Interviewer: The target is small, acid-soluble spore protein I from Bacillota: MRSDYMDIRKALLTKLHNSSPDELKEIINGGIASKEETILPGLGVLFEEYYNSLNSMQQDAMIHAISSLLK

The starting minibinder is: MTLEELKKMTKEELRAQKIIRHFDTIIRSARQKLRVRKAAKEAGLPSAEPGVRIVRRIQREKLAELNELFKKAEEAQ

Predicted complex (target, then binder):
Amino acid sequence: MRSDYMDIRKALLTKLHNSSPDELKEIINGGIASKEETILPGLGVLFEEYYNSLNSMQQDAMIHAISSLLK
Amino acid sequence: MTLEELKKMTKEELRAQKIIRHFDTIIRSARQKLRVRKAAKEAGLPSAEPGVRIVRRIQREKLAELNELFKKAEEAQ
């Protein structure tokens, strides 16, 4: 029980469960705007969920786009 | 969560709780902003911005409180 709450990935996904697209947009924008470094793992969990939902071709396209931003 | 409860945690547990509590604050504030916008629309107000500003201020205050709480717990380690 306690270690489940210490699992950041599991805890954040539980809190995000059933979030609407409008809620997620506000959460992402609010997290970025907060400028708190502690928000980054939560954004990372969302990225991971999306990335793992993609097929190999879509993953490659996403990575290419991100690579372009990092120059 | 109380300072005494946090003082009993390891450094790794404190880090995880800090991350979780900060993100929870962002989630709750985002949800409250949407509720404020819905209420303003239903009341016929010209803008939800006054209420959204209040939610934003409360979020900043809560994040500052969390930062101080975890700072004290970390110092007690």

Every structure and outcome here is a prediction, and nothing rests on measurement.

What does I26L+L34Y do to the binder?

Designer: Binder Ile26 lies against target Ile27, Gly30, Gly31 and Ile39, and Leu34 against target Asp22, Glu23 and Glu26. The variant comes out far behind in the prediction, so the start remains the incumbent. Leu26 keeps only target Gly30 and Ile39, and Tyr34 loses target Glu26, suggesting a poorer fit.

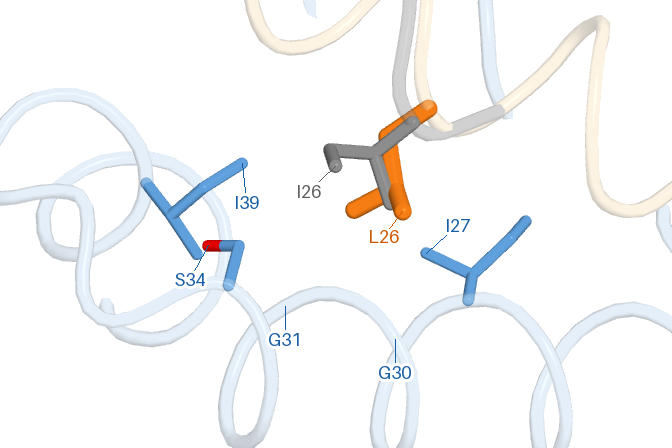
I26L is shown with the old side chain gray, the new one orange, and target Ile27, Gly30, Gly31 and Ile39 blue. Here and below, any dashes link polar atoms that lie close in one sampled model; a bond that most other predictions lack is treated as absent in the text.

Interviewer: What about K18R+L34A?

Designer: Binder Lys18 rests on target Thr38, and Leu34 on that acidic patch. Predicted affinity decreases sharply. Arg18 keeps its contact while Ala34 only grazes target Glu23, so lost bulk at 34 is the likelier cause.

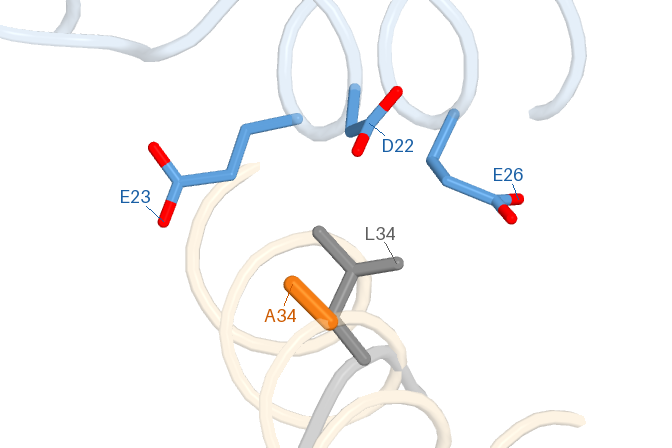
L34A is shown beside target Asp22, Glu23 and Glu26.

Interviewer: And I27S+R37Q?

Designer: Binder Ile27 meets target Lys15, Leu16 and Ile27, while Arg37 forms a salt bridge with target Glu26. The pair is computed to be unfavorable. Ser27 reaches only target Ile27 and Gln37 has no stable partner. Either loss could matter, although binder Lys33 takes over the bridge.

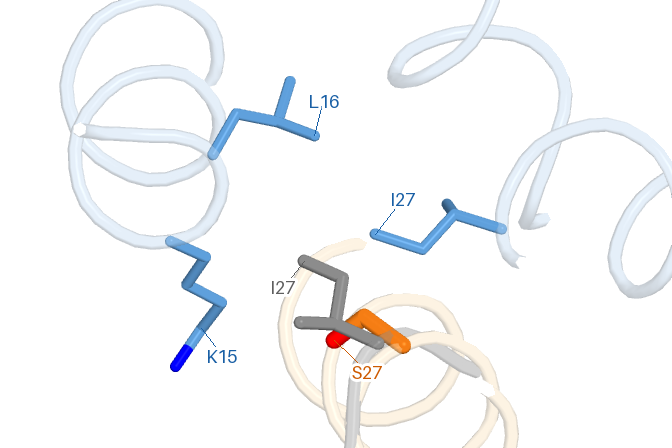
I27S appears with target Lys15, Leu16 and Ile27.

Interviewer: How does D24E+I27V fare?

Designer: Binder Asp24 pairs with target Lys15, which binder Ile27 also touches. Predicted binding is reduced. Glu24 preserves the salt bridge, but Val27 misses target Lys15 and Leu16, so valine may be too short.

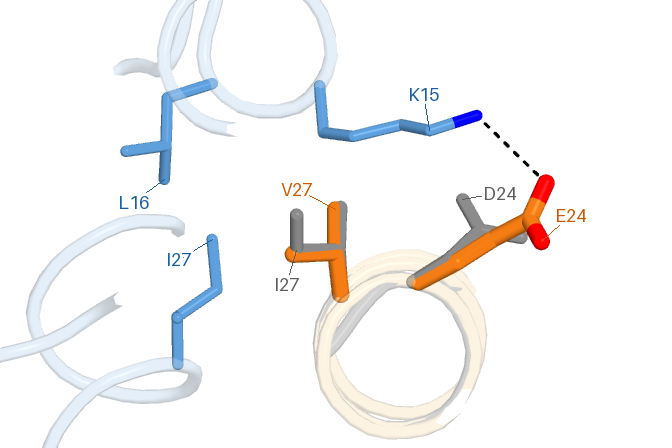
D24E+I27V is shown against target Lys15, Leu16 and Ile27.

Interviewer: What happens with I19N+K33R?

Designer: Binder Ile19 sits against target Ile8 and Pro41, and Lys33 grazes target Glu26. This is predicted to be very harmful. Arg33 gains a salt bridge there, but Asn19 loses target Ile8. A polar amide probably suits this nonpolar patch poorly.

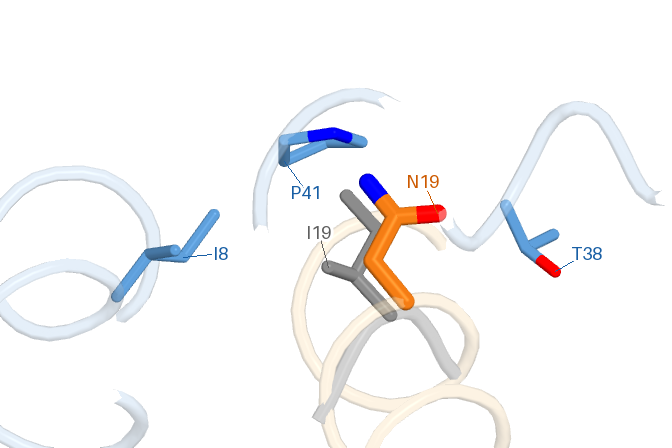
I19N appears among target Ile8, Thr38 and Pro41.

Interviewer: And I19S+I20M?

Designer: Binder Ile19 covers that same patch, and Ile20 touches target Ala11 and Lys15. Predicted affinity decreases greatly. Met20 adds target Ile8, while Ser19 trades its packing for a hydrogen bond to the backbone of target Thr38. That bond probably cannot replace buried hydrophobic surface.

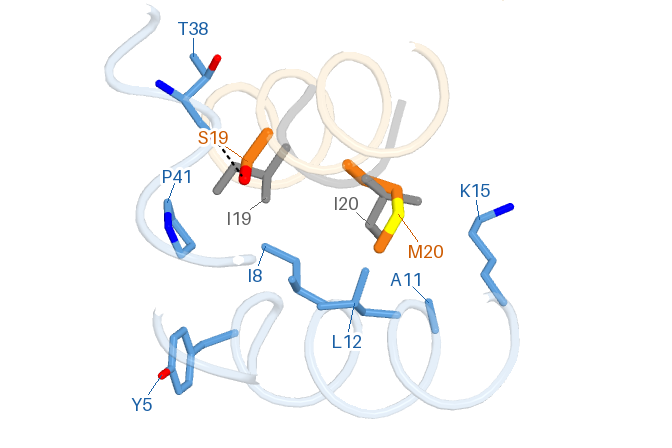
I19S+I20M is shown with target Ile8, Ala11, Lys15, Thr38 and Pro41.

Interviewer: What about R15A+I19V?

Designer: Binder Arg15 only brushes target Ile8, where Ile19 packs. Predicted binding is essentially unchanged, and the incumbent stays. Ala15 makes no lasting contact, but Val19 holds both target Ile8 and Pro41, so a smaller branched hydrocarbon seems sufficient.

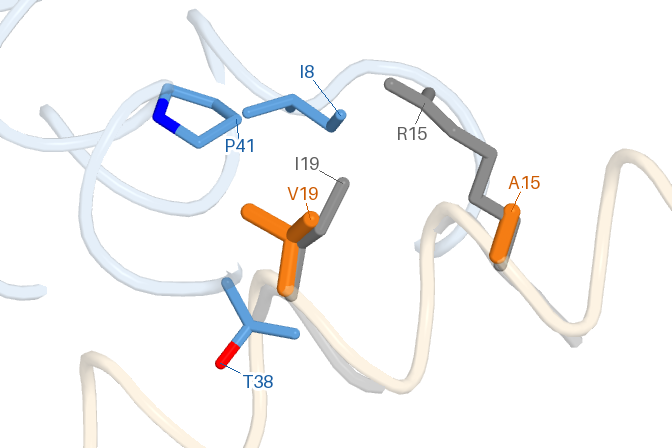
R15A+I19V appears near target Ile8, Thr38 and Pro41.

Interviewer: How about A16K+H22Y?

Designer: Binder Ala16 touches target Ile8, and His22 touches target Glu36 and Thr38. The pair is predicted to be harmless, but is not kept. Lys16 adds target Met6, while Tyr22 loses target Glu36 and some neighboring packing goes. Gains and losses may cancel.

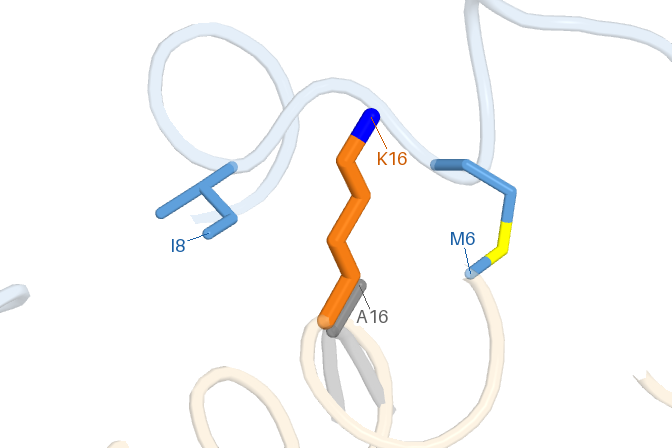
A16K is shown beside target Met6 and Ile8.

Interviewer: What does I20R+F23L do?

Designer: Binder Ile20 meets target Ala11 and Lys15, and Phe23 nestles among target Leu12, Leu16, Ile27, Ile39 and Gly42. The variant comes out behind in the prediction. Arg20 merely skims the target, and Leu23 retains only target Ile39 and Gly42, probably underfilling this hydrophobic pocket.

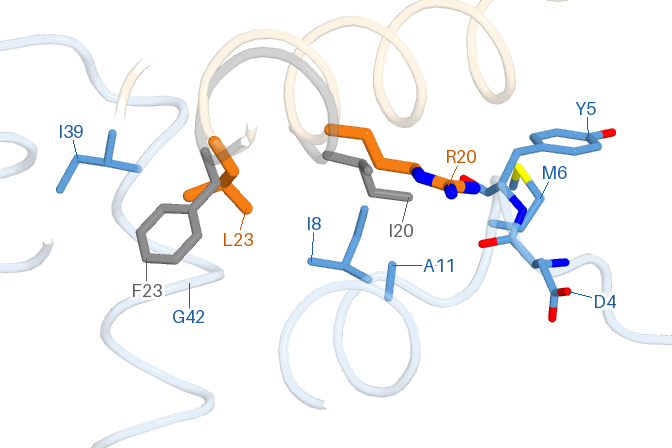
I20R+F23L appears with target Ile8, Ala11, Ile39 and Gly42.

Interviewer: And E13N+F23T?

Designer: Binder Glu13 forms a salt bridge with target Arg2, and Phe23 fills the pocket. This is computed to be strongly unfavorable. No reliable bound arrangement emerges, so new contacts cannot be read, though losing the ring is a plausible cause.

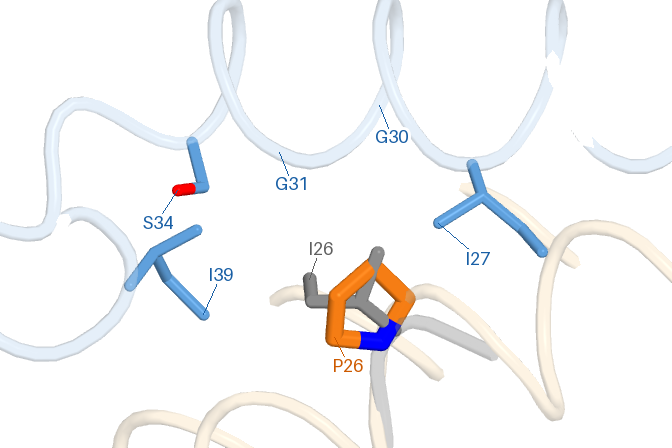
I26P is shown near target Ile27, Gly30, Gly31 and Ile39.

Interviewer: Before E13N+F23T in the order of variants comes I19L+I26P, made from the same incumbent. How does it fare?

Designer: Binder Ile19 touches target Ile8 and Pro41, and Ile26 spans target Ile27, Gly30, Gly31 and Ile39. Predicted binding is reduced. Leu19 exchanges target Ile8 for Thr38, and Pro26 keeps only target Ile39. Proline may also distort the binder's second helix. Neither variant is kept.

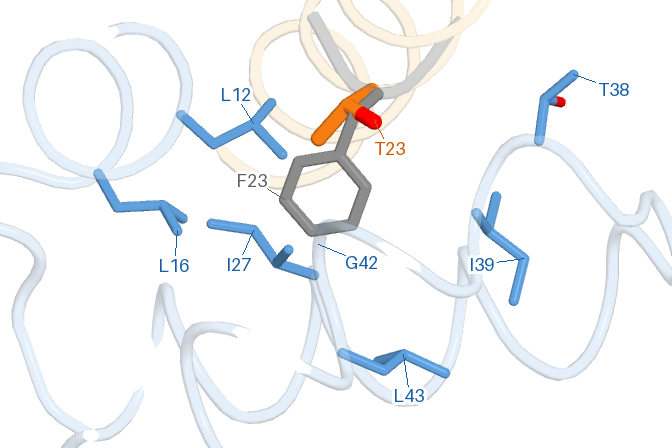
F23T is shown with target Leu12, Leu16, Ile27, Ile39 and Gly42.

Interviewer: What about H22M+I27F?

Designer: Binder His22 meets target Glu36 and Thr38, and binder Ile27 meets target Lys15, Leu16 and Ile27. Predicted affinity decreases steeply. Met22 keeps only target Glu36, and Phe27 only target Ile27. Binder Arg31 also loses hydrogen bonds to target Ser19 and the Lys15 backbone, perhaps because the ring crowds that region.

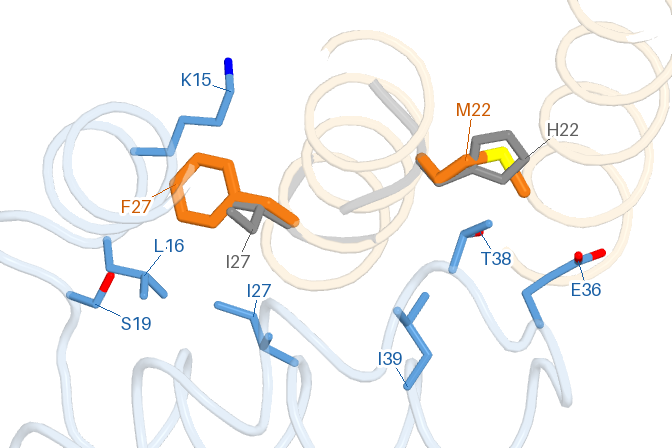
H22M+I27F appears with target Lys15, Leu16, Ser19, Ile27, Glu36 and Thr38.

Interviewer: And L34V+L63T?

Designer: Binder Leu34 lies on the acidic patch, and Leu63, in the third helix, brushes target Ser34 and Glu36. Predicted binding is about unchanged, so the incumbent stays. Thr63 has no stable contact, but Val34 still covers target Asp22 and Glu23, apparently enough.

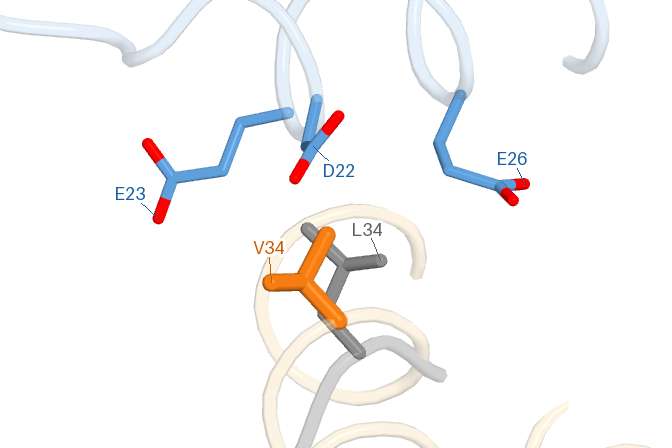
L34V is shown against target Asp22, Glu23 and Glu26.

Interviewer: How does I20L+R37K fare?

Designer: Binder Ile20 touches target Ala11 and Lys15, and Arg37 pairs with target Glu26. The changes are predicted to be harmless, without displacing the incumbent. Lys37 preserves the bridge, and Leu20 adds target Leu12, possibly offsetting the loss of binder Arg31's hydrogen bonds.

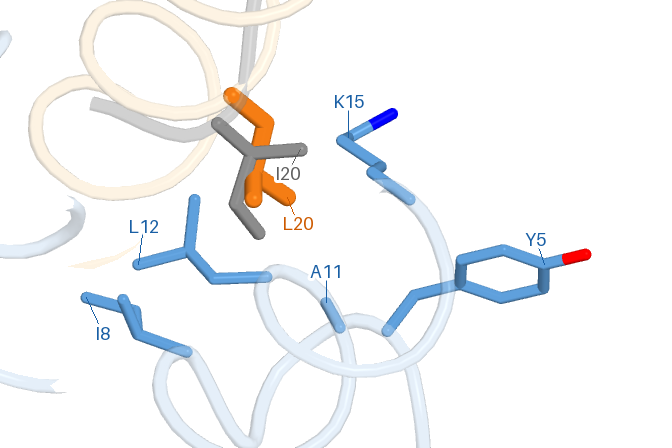
I20L appears beside target Ala11, Leu12 and Lys15.

Interviewer: What happens with H22F+L63W?

Designer: Binder His22 rests on target Glu36 and Thr38, while Leu63 hardly reaches the target. Predicted binding is improved, making this the incumbent. Phe22 adds target Ile39, and Trp63 lies against target Glu36 and Thr38. The larger rings probably cover this stretch better, though neither can be credited alone.

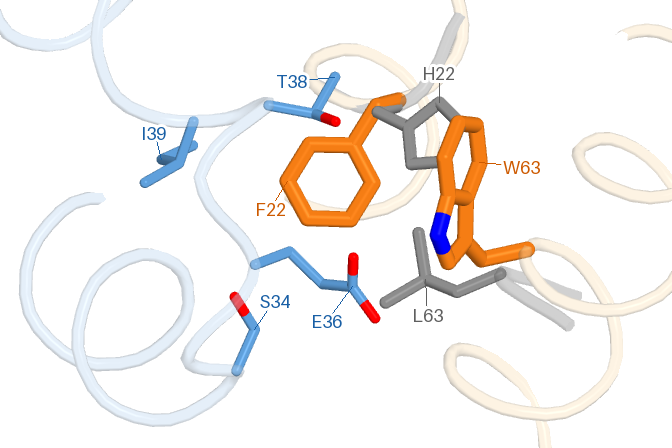
H22F+L63W is shown with target Ser34, Glu36, Thr38 and Ile39.

Interviewer: And M9E+I19L?

Designer: In the new incumbent, loop residue Met9 touches target Tyr5, and Ile19 touches target Ile8 and Pro41. The pair is predicted to be harmful. Glu9 loses its contact, and Leu19 again shifts from target Ile8 to Thr38, suggesting that shape matters at 19.

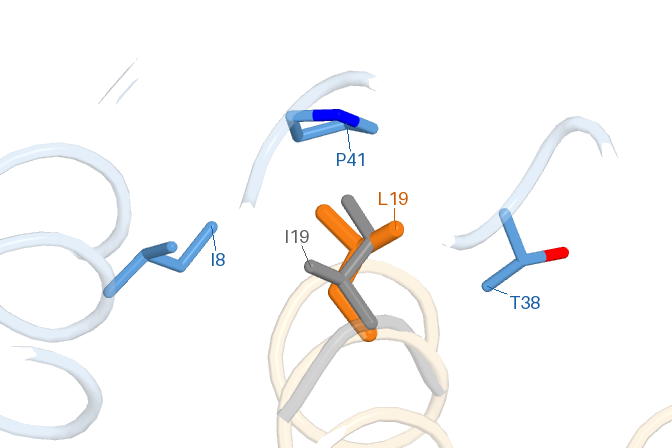
I19L appears among target Ile8, Thr38 and Pro41.

Interviewer: What about R21M+R37K?

Designer: Binder Arg21 has no regular target partner, and Arg37 bridges to target Glu26. The variant comes out ahead in the prediction, and both changes carry forward. Met21 stays off the interface and Lys37 keeps the bridge, so the contacts don't explain the gain.

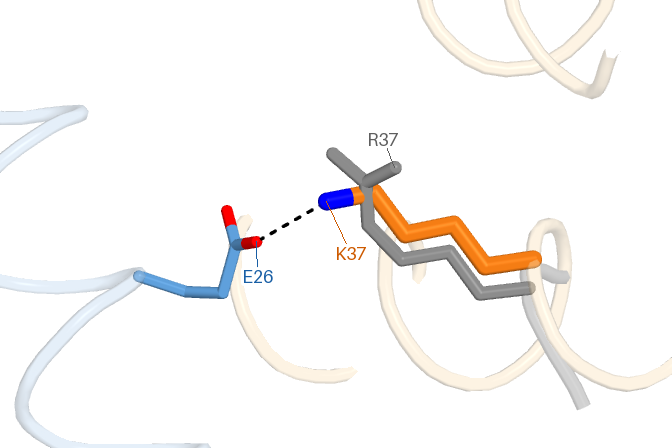
R37K is shown beside target Glu26.

Interviewer: How about T25I+A30G?

Designer: Binder Thr25 makes no lasting target contact, and Ala30 meets target Glu26 and Ile27. Predicted affinity increases, and both changes join the incumbent. Ile25 remains off the interface and Gly30 only grazes it. Binder Phe23 trades target Leu16 for Leu43, Ile26 regains target Ile39, and Arg31 bonds to target Ser19, while Phe22 loses some packing. The helix may be settling differently.

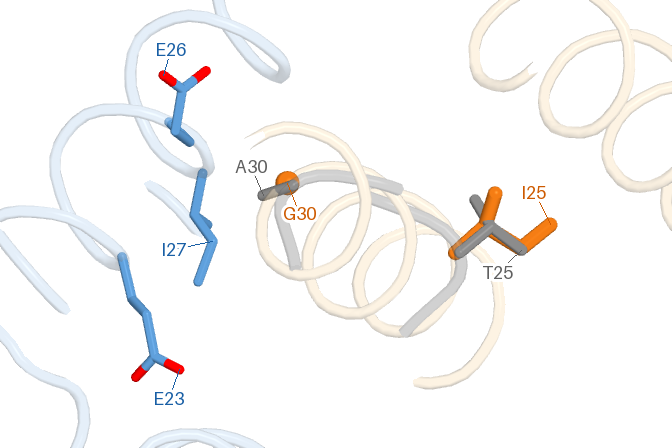
T25I+A30G appears with target Glu23, Glu26 and Ile27.

Interviewer: And E13M+I19T?

Designer: Binder Glu13 now brushes target Tyr5, and Ile19 still meets target Ile8 and Pro41. Predicted binding is greatly reduced. Met13 reaches target Met6 and Thr19 keeps both partners, so contacts alone don't explain it. Burying threonine's hydroxyl may be costly.

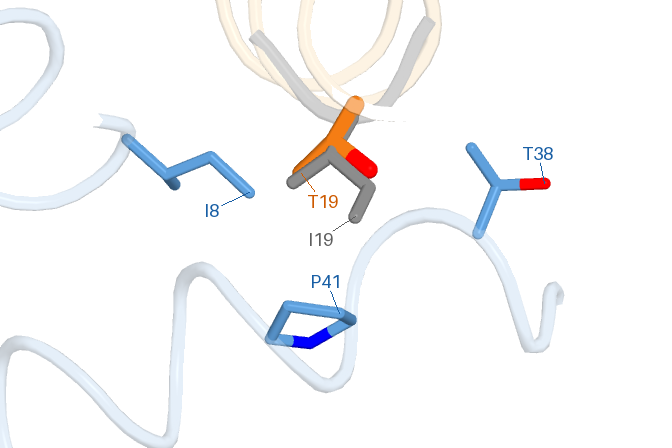
I19T is shown among target Ile8, Thr38 and Pro41.

Interviewer: Which design is best overall?

Designer: The one carrying R21M+H22F+T25I+A30G+R37K+L63W comes out far ahead of the start in the prediction, with a confidently modelled interface: MTLEELKKMTKEELRAQKIIMFFDIIIRSGRQKLRVKKAAKEAGLPSAEPGVRIVRRIQREKWAELNELFKKAEEAQ

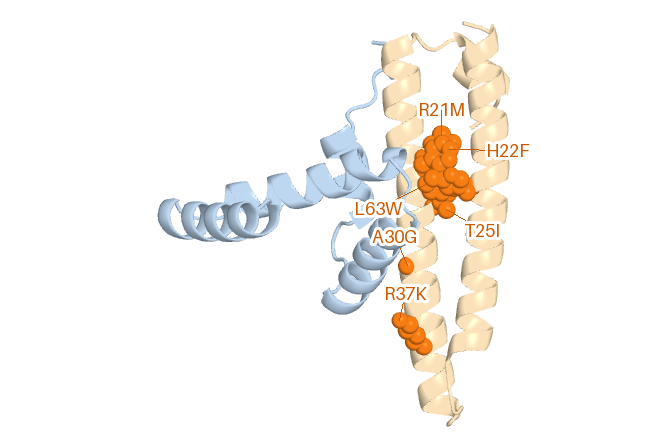
The final complex shows the target pale blue, the binder pale orange and the changed side chains as orange spheres.

Interviewer: What does this target want from a binder?

Designer: The predictions favor a closely fitting hydrophobic helix face, although paired changes make each position's role an inference. Binder position 19 suits isoleucine or valine against target Ile8 and Pro41. Binder Phe23 fills the central pocket, flanked by isoleucines at 26 and 27, with isoleucine or leucine at 20 and leucine or valine at 34.

Around that core, they favor binder Asp24 opposite target Lys15, Arg31 bonding to target Ser19 and the Lys15 backbone, and a positive charge at 37 opposite target Glu26. Aromatic rings at binder 22 and 63 together cover target Glu36, Thr38 and Ile39.

They disfavor variants with polar residues or leucine at 19, smaller residues at 23, leucine or proline at 26, shorter or aromatic residues at 27, and alanine or tyrosine at 34.